User: A methionine lies amid the largely helical site on this target, an aspartyl-phosphate phosphatase Spo0E family protein from Lysinibacillus yapensis. The binder is a nanobody.

Target sequence: MISSEDLLLIDQIVELQKHLIEVGTSKGLDHPETLKCSEEMDRLLNKFRSIYWESPNYFQQLLEIIKSKVH

Starting nanobody: QVQLVESGGGLVQAGGSLRLSCAASGRTSSINNMGWFRQAQGKEREFVATIIVIFGFTYYTNSVKGRFTISRDDATNTVYLQMNSLKPEDTAIYYCAATISRRTVPLFSARDADYWGQGTQVTVSS

The two are predicted to dock like this:
Amino acid sequence: MISSEDLLLIDQIVELQKHLIEVGTSKGLDHPETLKCSEEMDRLLNKFRSIYWESPNYFQQLLEIIKSKVH
Amino acid sequence: QVQLVESGGGLVQAGGSLRLSCAASGRTSSINNMGWFRQAQGKEREFVATIIVIFGFTYYTNSVKGRFTISRDDATNTVYLQMNSLKPEDTAIYYCAATISRRTVPLFSARDADYWGQGTQVTVSS
Repeated sequence: MISSEDLLLIDQIVELQKHLIEVGTSKGLDHPETLKCSEEMDRLLNKFRSIYWESPNYFQQLLEIIKSKVH
Repeated sequence: QVQLVESGGGLVQAGGSLRLSCAASGRTSSINNMGWFRQAQGKEREFVATIIVIFGFTYYTNSVKGRFTISRDDATNTVYLQMNSLKPEDTAIYYCAATISRRTVPLFSARDADYWGQGTQVTVSS
């Protein structure tokens, strides 16, 4: 069963991806706002990656959810 | 140790298409990001597109959005750049780049790349 905490993390990653693309498009990839957004994305993706070390099968299940939502 | 080898460059008329390939070999399991940069004569190397390997998230410089698509084949550790609707201003040497950092920050800057390919020439004639 997928925890509510992990579902929230997935939603945060998906929303931040949308924002990173938007700010990168409107202000450029080297703009301070884009860089701040990129750093926050790094933090969330590393937190998500840590799940792999605990349970690779559960990680893969969550990864497929992320991929389905980011299309 | 990672080696990157680009292929698929060439001469094409404006409006045409090319597909670039970048095959990675060696310690490829440590690769976090792969991407494409380009360098036109007399200019600095600039970001084109990148993919975060494990997540498949892709990012593009504005001038190529809608025309270029980056993709990856996990089985062969090969990254592709499909280049459609090519323009003379796309003429450059295209370089494949990779990072092996634990950080998952998208590879937007050439300074952050750990490995580079030799480059492949793309020439778009009018």

How do they meet?

Reply: All structures and binding effects described here are computed, and none has been measured. Numbering runs sequentially along each chain, without an antibody scheme.

That methionine, the target's M41, belongs to a hydrophobic surface covered by the nanobody's CDR2 residues F55 and F57. Nearby, binder Y59 hydrogen-bonds to target Q17. CDR3 meets target D42 and L29, CDR1 reaches target R49, and the framework touches target T25 and L29.

User: What happens to the starting nanobody with Y59L in CDR2 and F108G in CDR3?

Reply: The mutant is a poorer predicted binder. Leucine still rests against target L20 but loses the tyrosine's hydrogen bond and packing with Q17, while glycine all but lets go of target L29. Binder I54 and F55 gain hydrophobic contacts, but F57 slips off target M41 and L45. The losses apparently outweigh the gains, and the starting design stays.

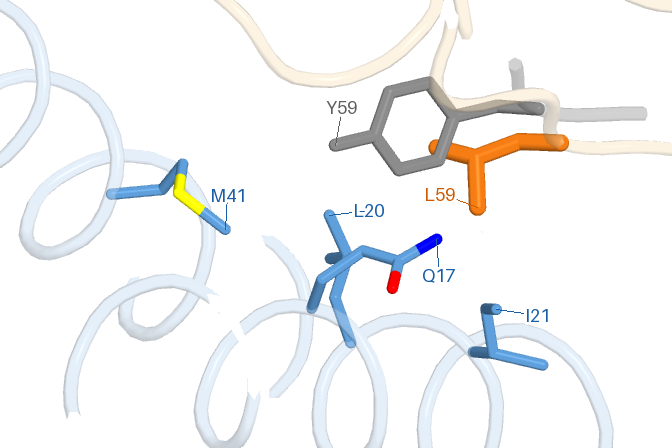
Y59L beside target Q17, L20, I21 and M41, with the old side chain gray, the new one orange and target residues blue. In every panel, a dashed line is a polar contact in that particular model; a bond that most other predictions lack is treated as absent in the text.

User: What about F55H and T58S, both in CDR2?

Reply: The modelled interface deteriorates sharply, leaving no reliable pose. Binder F55 lies against target L45, F48 and L63, whereas T58 only grazes target Q17. A polar histidine on that greasy patch is the likelier problem, though the mutations are not tested separately.

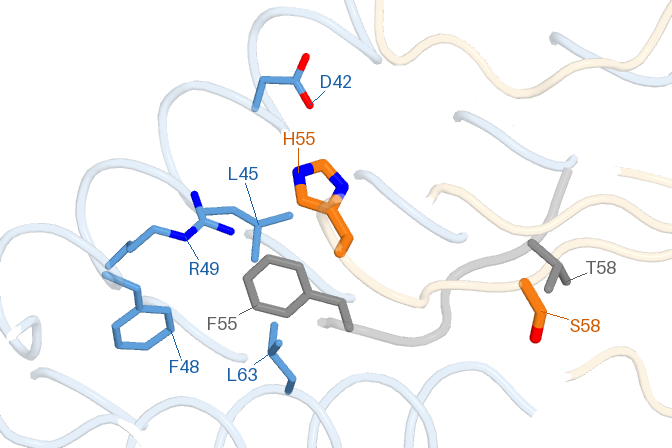
F55H and T58S with target L45, F48, R49 and L63.

User: And Y59H with V105L in CDR3?

Reply: These are predicted to destabilize the complex severely, and the nanobody's placement becomes uncertain. Histidine may be too short to reproduce the tyrosine's bond to target Q17. Binder V105 packs against target D42 and bonds to it through the backbone, an arrangement leucine could disturb. Either might be responsible.

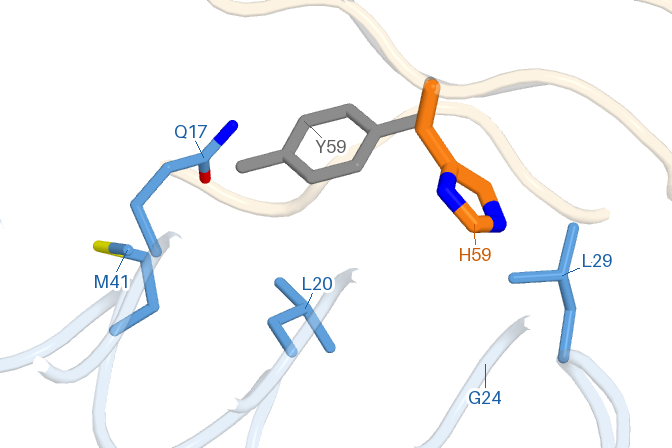
Y59H laid onto the earlier design's pose, near target Q17, L20 and M41.

User: How does Y59R fare alongside F108N?

Reply: It makes a much poorer predicted binder, with no dependable binding geometry. Arginine can donate hydrogen bonds, but it brings charge to where the tyrosine ring meets target L20. Asparagine likewise offers little to target L29, the partner of binder F108. Losing both aromatic surfaces plausibly explains the result.

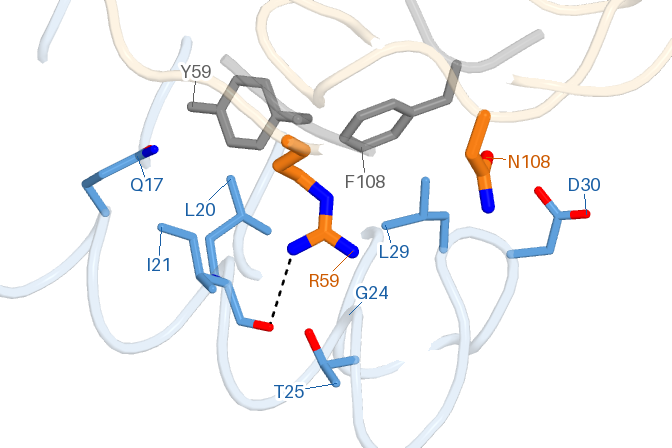
Y59R and F108N with target Q17, L20, I21 and L29.

User: Suppose CDR3 takes R103N and F108W.

Reply: The pair is predicted to be harmful. Tryptophan keeps the contact with target L29 and extends to L20 and T34, while asparagine gives up the arginine's faint touch on target D42. Elsewhere, binder F57 loses target L45. The larger ring may win its extra contacts at the expense of CDR2's fit.

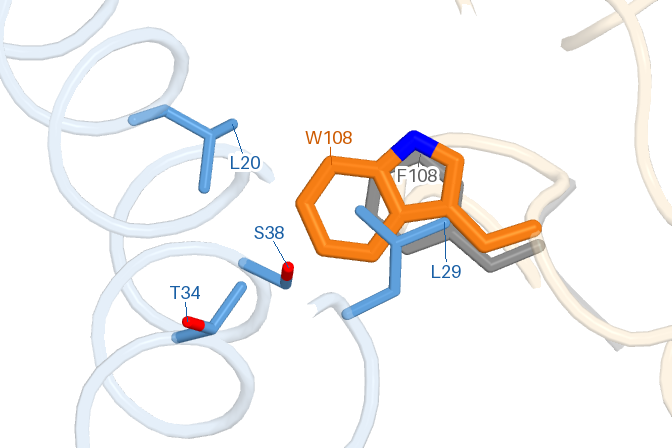
F108W beside target L20, L29, T34 and S38.

User: What do F57I and Y59F do to CDR2?

Reply: The modelled interface deteriorates so badly that no pose can be trusted. Binder F57 spans target I13, Q17, M41, L45, I66 and V70, a broad surface that isoleucine may be unable to cover. Phenylalanine at 59 lacks the hydroxyl for bonding to target Q17. Both changes preserve hydrophobicity, which suggests that hydrophobicity alone is insufficient.

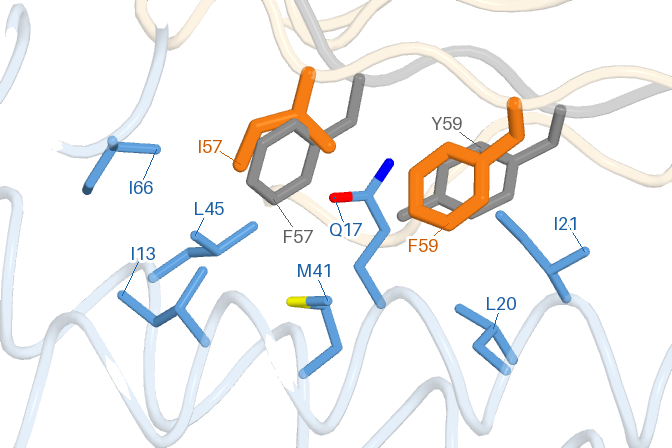
F57I and Y59F with target I13, Q17, L20, M41, L45 and I66.

User: Where do F55Y and R103Q lead?

Reply: They are predicted to be very harmful, and the complex has no well-defined arrangement. Binder R103 hardly meets target D42, although glutamine removes a charge that could attract it. Tyrosine adds a hydroxyl to the ring facing target L45, F48 and L63, where it may lack a hydrogen-bond partner.

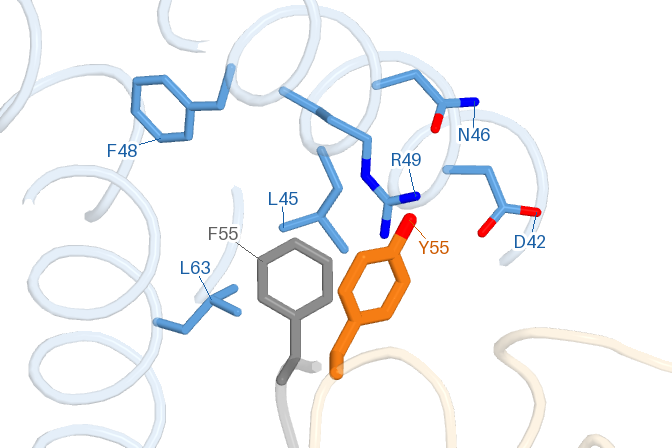
F55Y near target L45, F48, R49 and L63.

User: What if CDR3 carries R102Y and R103F?

Reply: This mutant is a poorer predicted binder. Binder R102 only brushes target N46 and R49, and its replacement gains a backbone hydrogen bond to N46. Phenylalanine at 103 merely skims target D42 and N46, while binder F57 loses target L45. The new rings seem to find too little packing to compensate.

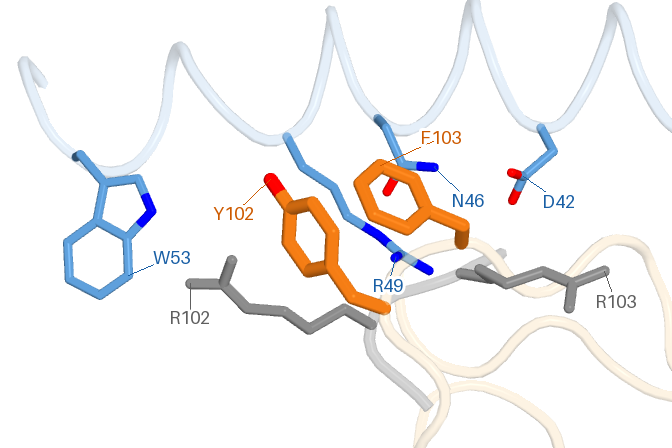
R102Y and R103F with target D42, N46, R49 and W53.

User: How about I54D and F55L in CDR2?

Reply: Together they are predicted to destabilize the complex. Aspartate trades the isoleucine's packing against target F59 for a salt bridge with target R49. Leucine at 55 still reaches target L45, F48 and L63, though it offers less surface than phenylalanine. The salt bridge apparently does not repay the lost hydrophobic contact.

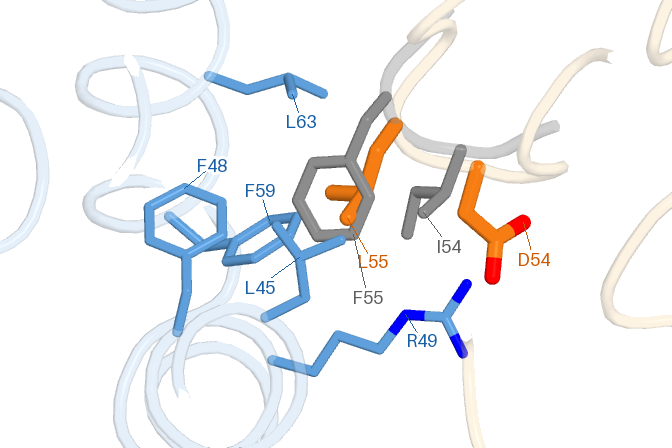
I54D and F55L with target L45, F48, R49, F59 and L63.

User: And F55N combined with F57A?

Reply: The modelled interface deteriorates drastically, and no credible pose remains. Asparagine is small and polar, and alanine offers only a methyl group. Without these two binder rings, the target's hydrophobic surface from I13 and M41 across to F48 and L63 would probably be left poorly covered.

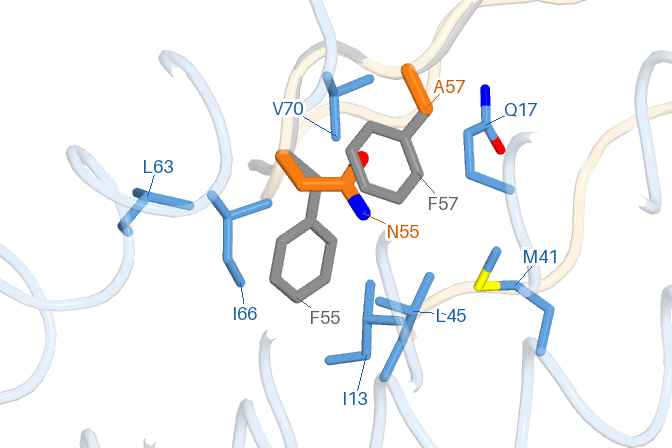
F55N and F57A laid onto the earlier design's pose, near target I13, M41, L45, L63 and I66.

User: What comes of F57Y with V105I?

Reply: The result is a far poorer predicted binder whose position is unresolved. The added hydroxyl at 57 could fit badly among target I13, M41, I66 and V70, or the extra carbon at 105 could crowd target D42. The old contacts cannot distinguish these possibilities. The starting nanobody remains the best design so far.

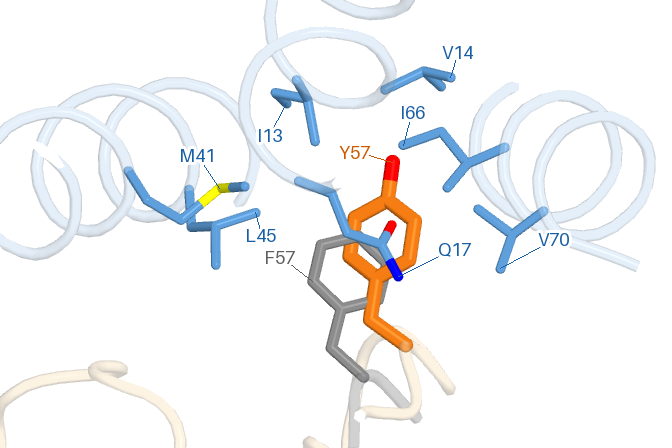
F57Y among target I13, Q17, M41, L45, I66 and V70.

User: What do T104I and A113Y do in CDR3?

Reply: The modelled interface improves, and both carry forward into the best design so far. Isoleucine gives up the threonine's side-chain hydrogen bond to target D42 but keeps the backbone one. It packs against target N46 as well as L45 and R49, and binder V105 gains target S38. Position 113 makes no lasting target contact before or after. Better packing at 104 is the likely reason, although an indirect contribution from Y113 is possible.

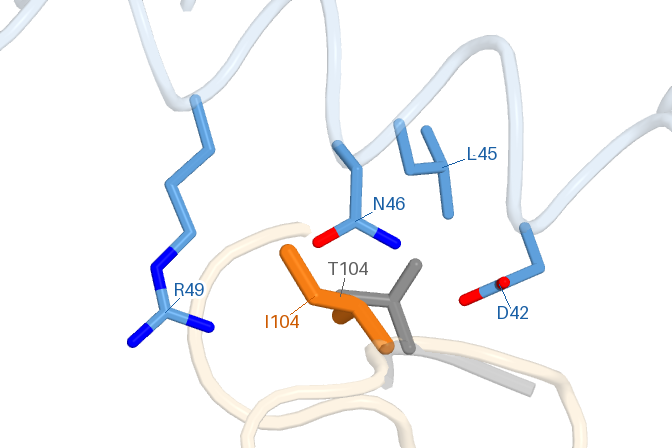
T104I beside target D42, L45, N46 and R49.

User: Starting from that design, what about F57K and I104R?

Reply: They are predicted to destabilize the complex greatly, with no convincing pose. Lysine would put a charge into the mostly hydrophobic pocket around target M41 and I66. Arginine at 104 might pair with target D42, but it would also approach the like-charged R49 and replace the isoleucine's packing against L45.

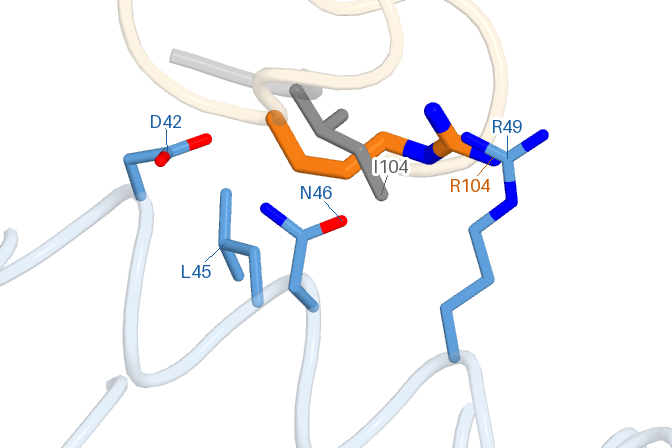
I104R laid onto the earlier design's pose, near target D42, L45, N46 and R49.

User: And N32Q in CDR1 together with F57P?

Reply: This combination is predicted to be severely harmful, and the binding mode is left in doubt. Binder N32 hydrogen-bonds to target R49, and the longer glutamine may miss that geometry. Proline removes the aromatic ring spanning target I13, M41 and V70 and constrains the CDR2 backbone, probably the greater disruption.

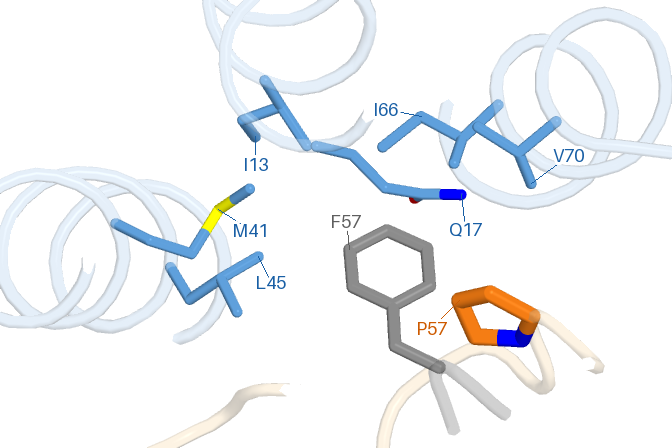
F57P with target I13, Q17, M41, L45, I66 and V70.

User: How do I54L and T58I turn out in CDR2?

Reply: The mutant is a better predicted binder and becomes the best design so far, retaining I104 and Y113. Leucine keeps the contact with target F59 and adds packing against target R49, whose long side chain offers some nonpolar surface. Position 58 only grazes target Q17 and I21 as either residue. The contacts point toward L54, but I58 may share the credit.

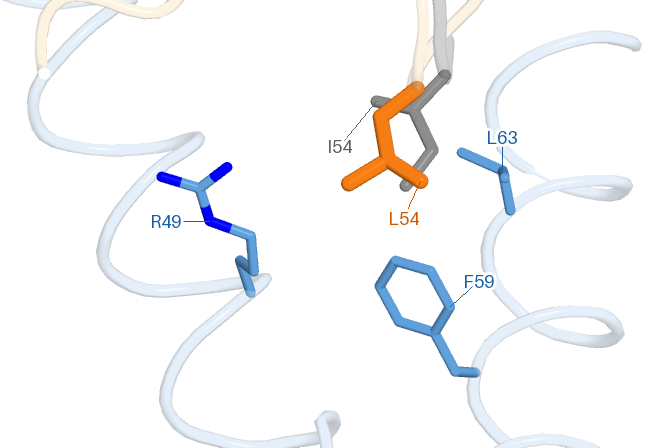
I54L beside target R49, F59 and L63.

User: With those in place, what about V105H and P106N in CDR3?

Reply: They are predicted to be harmless but bring no clear gain, so neither is kept. Histidine preserves the valine's contacts with target S38, M41 and D42, exchanges L45 for L20, and adds hydrogen bonding to S38. Asparagine loses the proline's backbone bond to target S38 and finds no stable partner. These gains and losses may cancel.

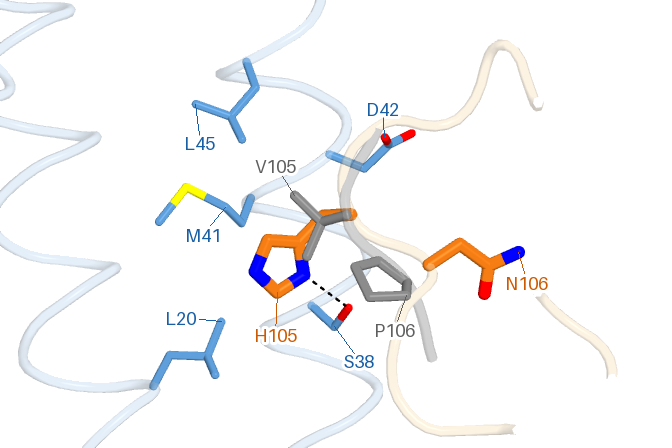
V105H and P106N with target L20, S38, M41, D42 and L45.

User: What is the effect of L54V and F55W?

Reply: The modelled interface deteriorates. Valine keeps target F59 but swaps R49 for Y52. Tryptophan retains target L45, F48 and L63 and spreads onto I13, F59 and I66, while binder F57 loses target M41 and V70. The bulkier ring may be displacing its neighbour, though the shorter valine could also contribute.

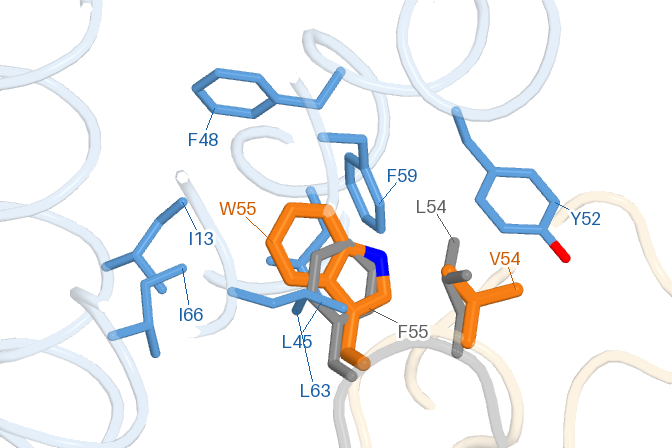
L54V and F55W with target I13, L45, F48, Y52, F59, L63 and I66.

User: And F57R with R103K?

Reply: This is a much poorer predicted binder, lacking any reliable pose. Binder R103 now rests against target D42, and lysine would at least conserve its charge. Arginine at 57 seems the harsher change, bringing charge to target I13, M41, L45, I66 and V70.

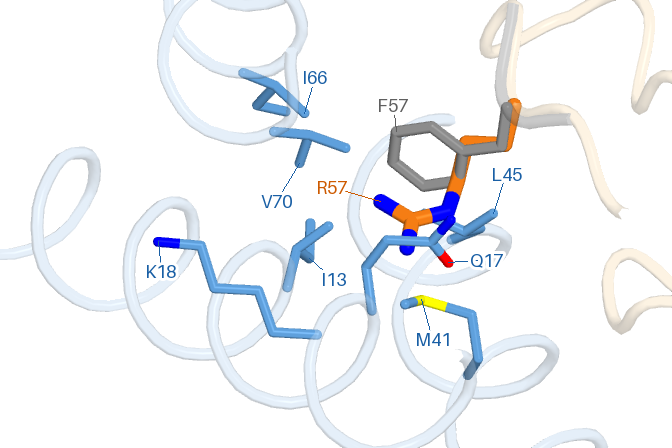
F57R laid onto the earlier design's pose, near target I13, Q17, M41, L45, I66 and V70.

User: Which design is best overall?

Reply: The one carrying I54L, T58I, T104I and A113Y. It is a far better predicted binder than the starting nanobody, and its interface is modelled with confidence.

Final nanobody: QVQLVESGGGLVQAGGSLRLSCAASGRTSSINNMGWFRQAQGKEREFVATIIVLFGFIYYTNSVKGRFTISRDDATNTVYLQMNSLKPEDTAIYYCAATISRRIVPLFSARDYDYWGQGTQVTVSS

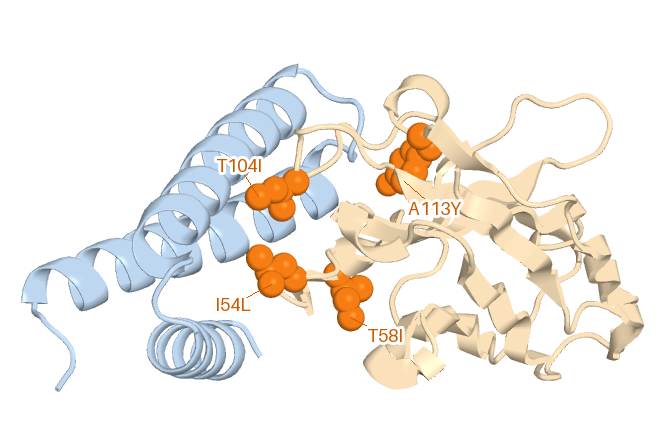
The final complex, with the target pale blue, the nanobody pale orange and side chains that differ from the start as orange spheres.

User: What does this target want from a binder?

Reply: The predictions favor a CDR2 with phenylalanine at 57, covering the target pocket around I13, M41, L45, I66 and V70, and at 55, against target L45, F48 and L63. They favor tyrosine at 59, which combines a hydrogen bond to target Q17 with packing on L20 and I21, and leucine at 54, against target R49 and F59.

In CDR3 they favor isoleucine at 104, beside target L45, N46 and R49, with the backbone of binder residues 104 to 106 bonding to target D42 and S38. Position 105 can take valine or, alongside N106, histidine. At the edge, binder F47 and F108 cover target L29, while N62 and K65 hydrogen-bond to target T25.

Every mutation comes paired with another, so individual preferences are inferences. Still, the predictions argue against polar or charged side chains at 55 and 57, against giving up Y59, and against larger rings whose new contacts come at the cost of F57's fit.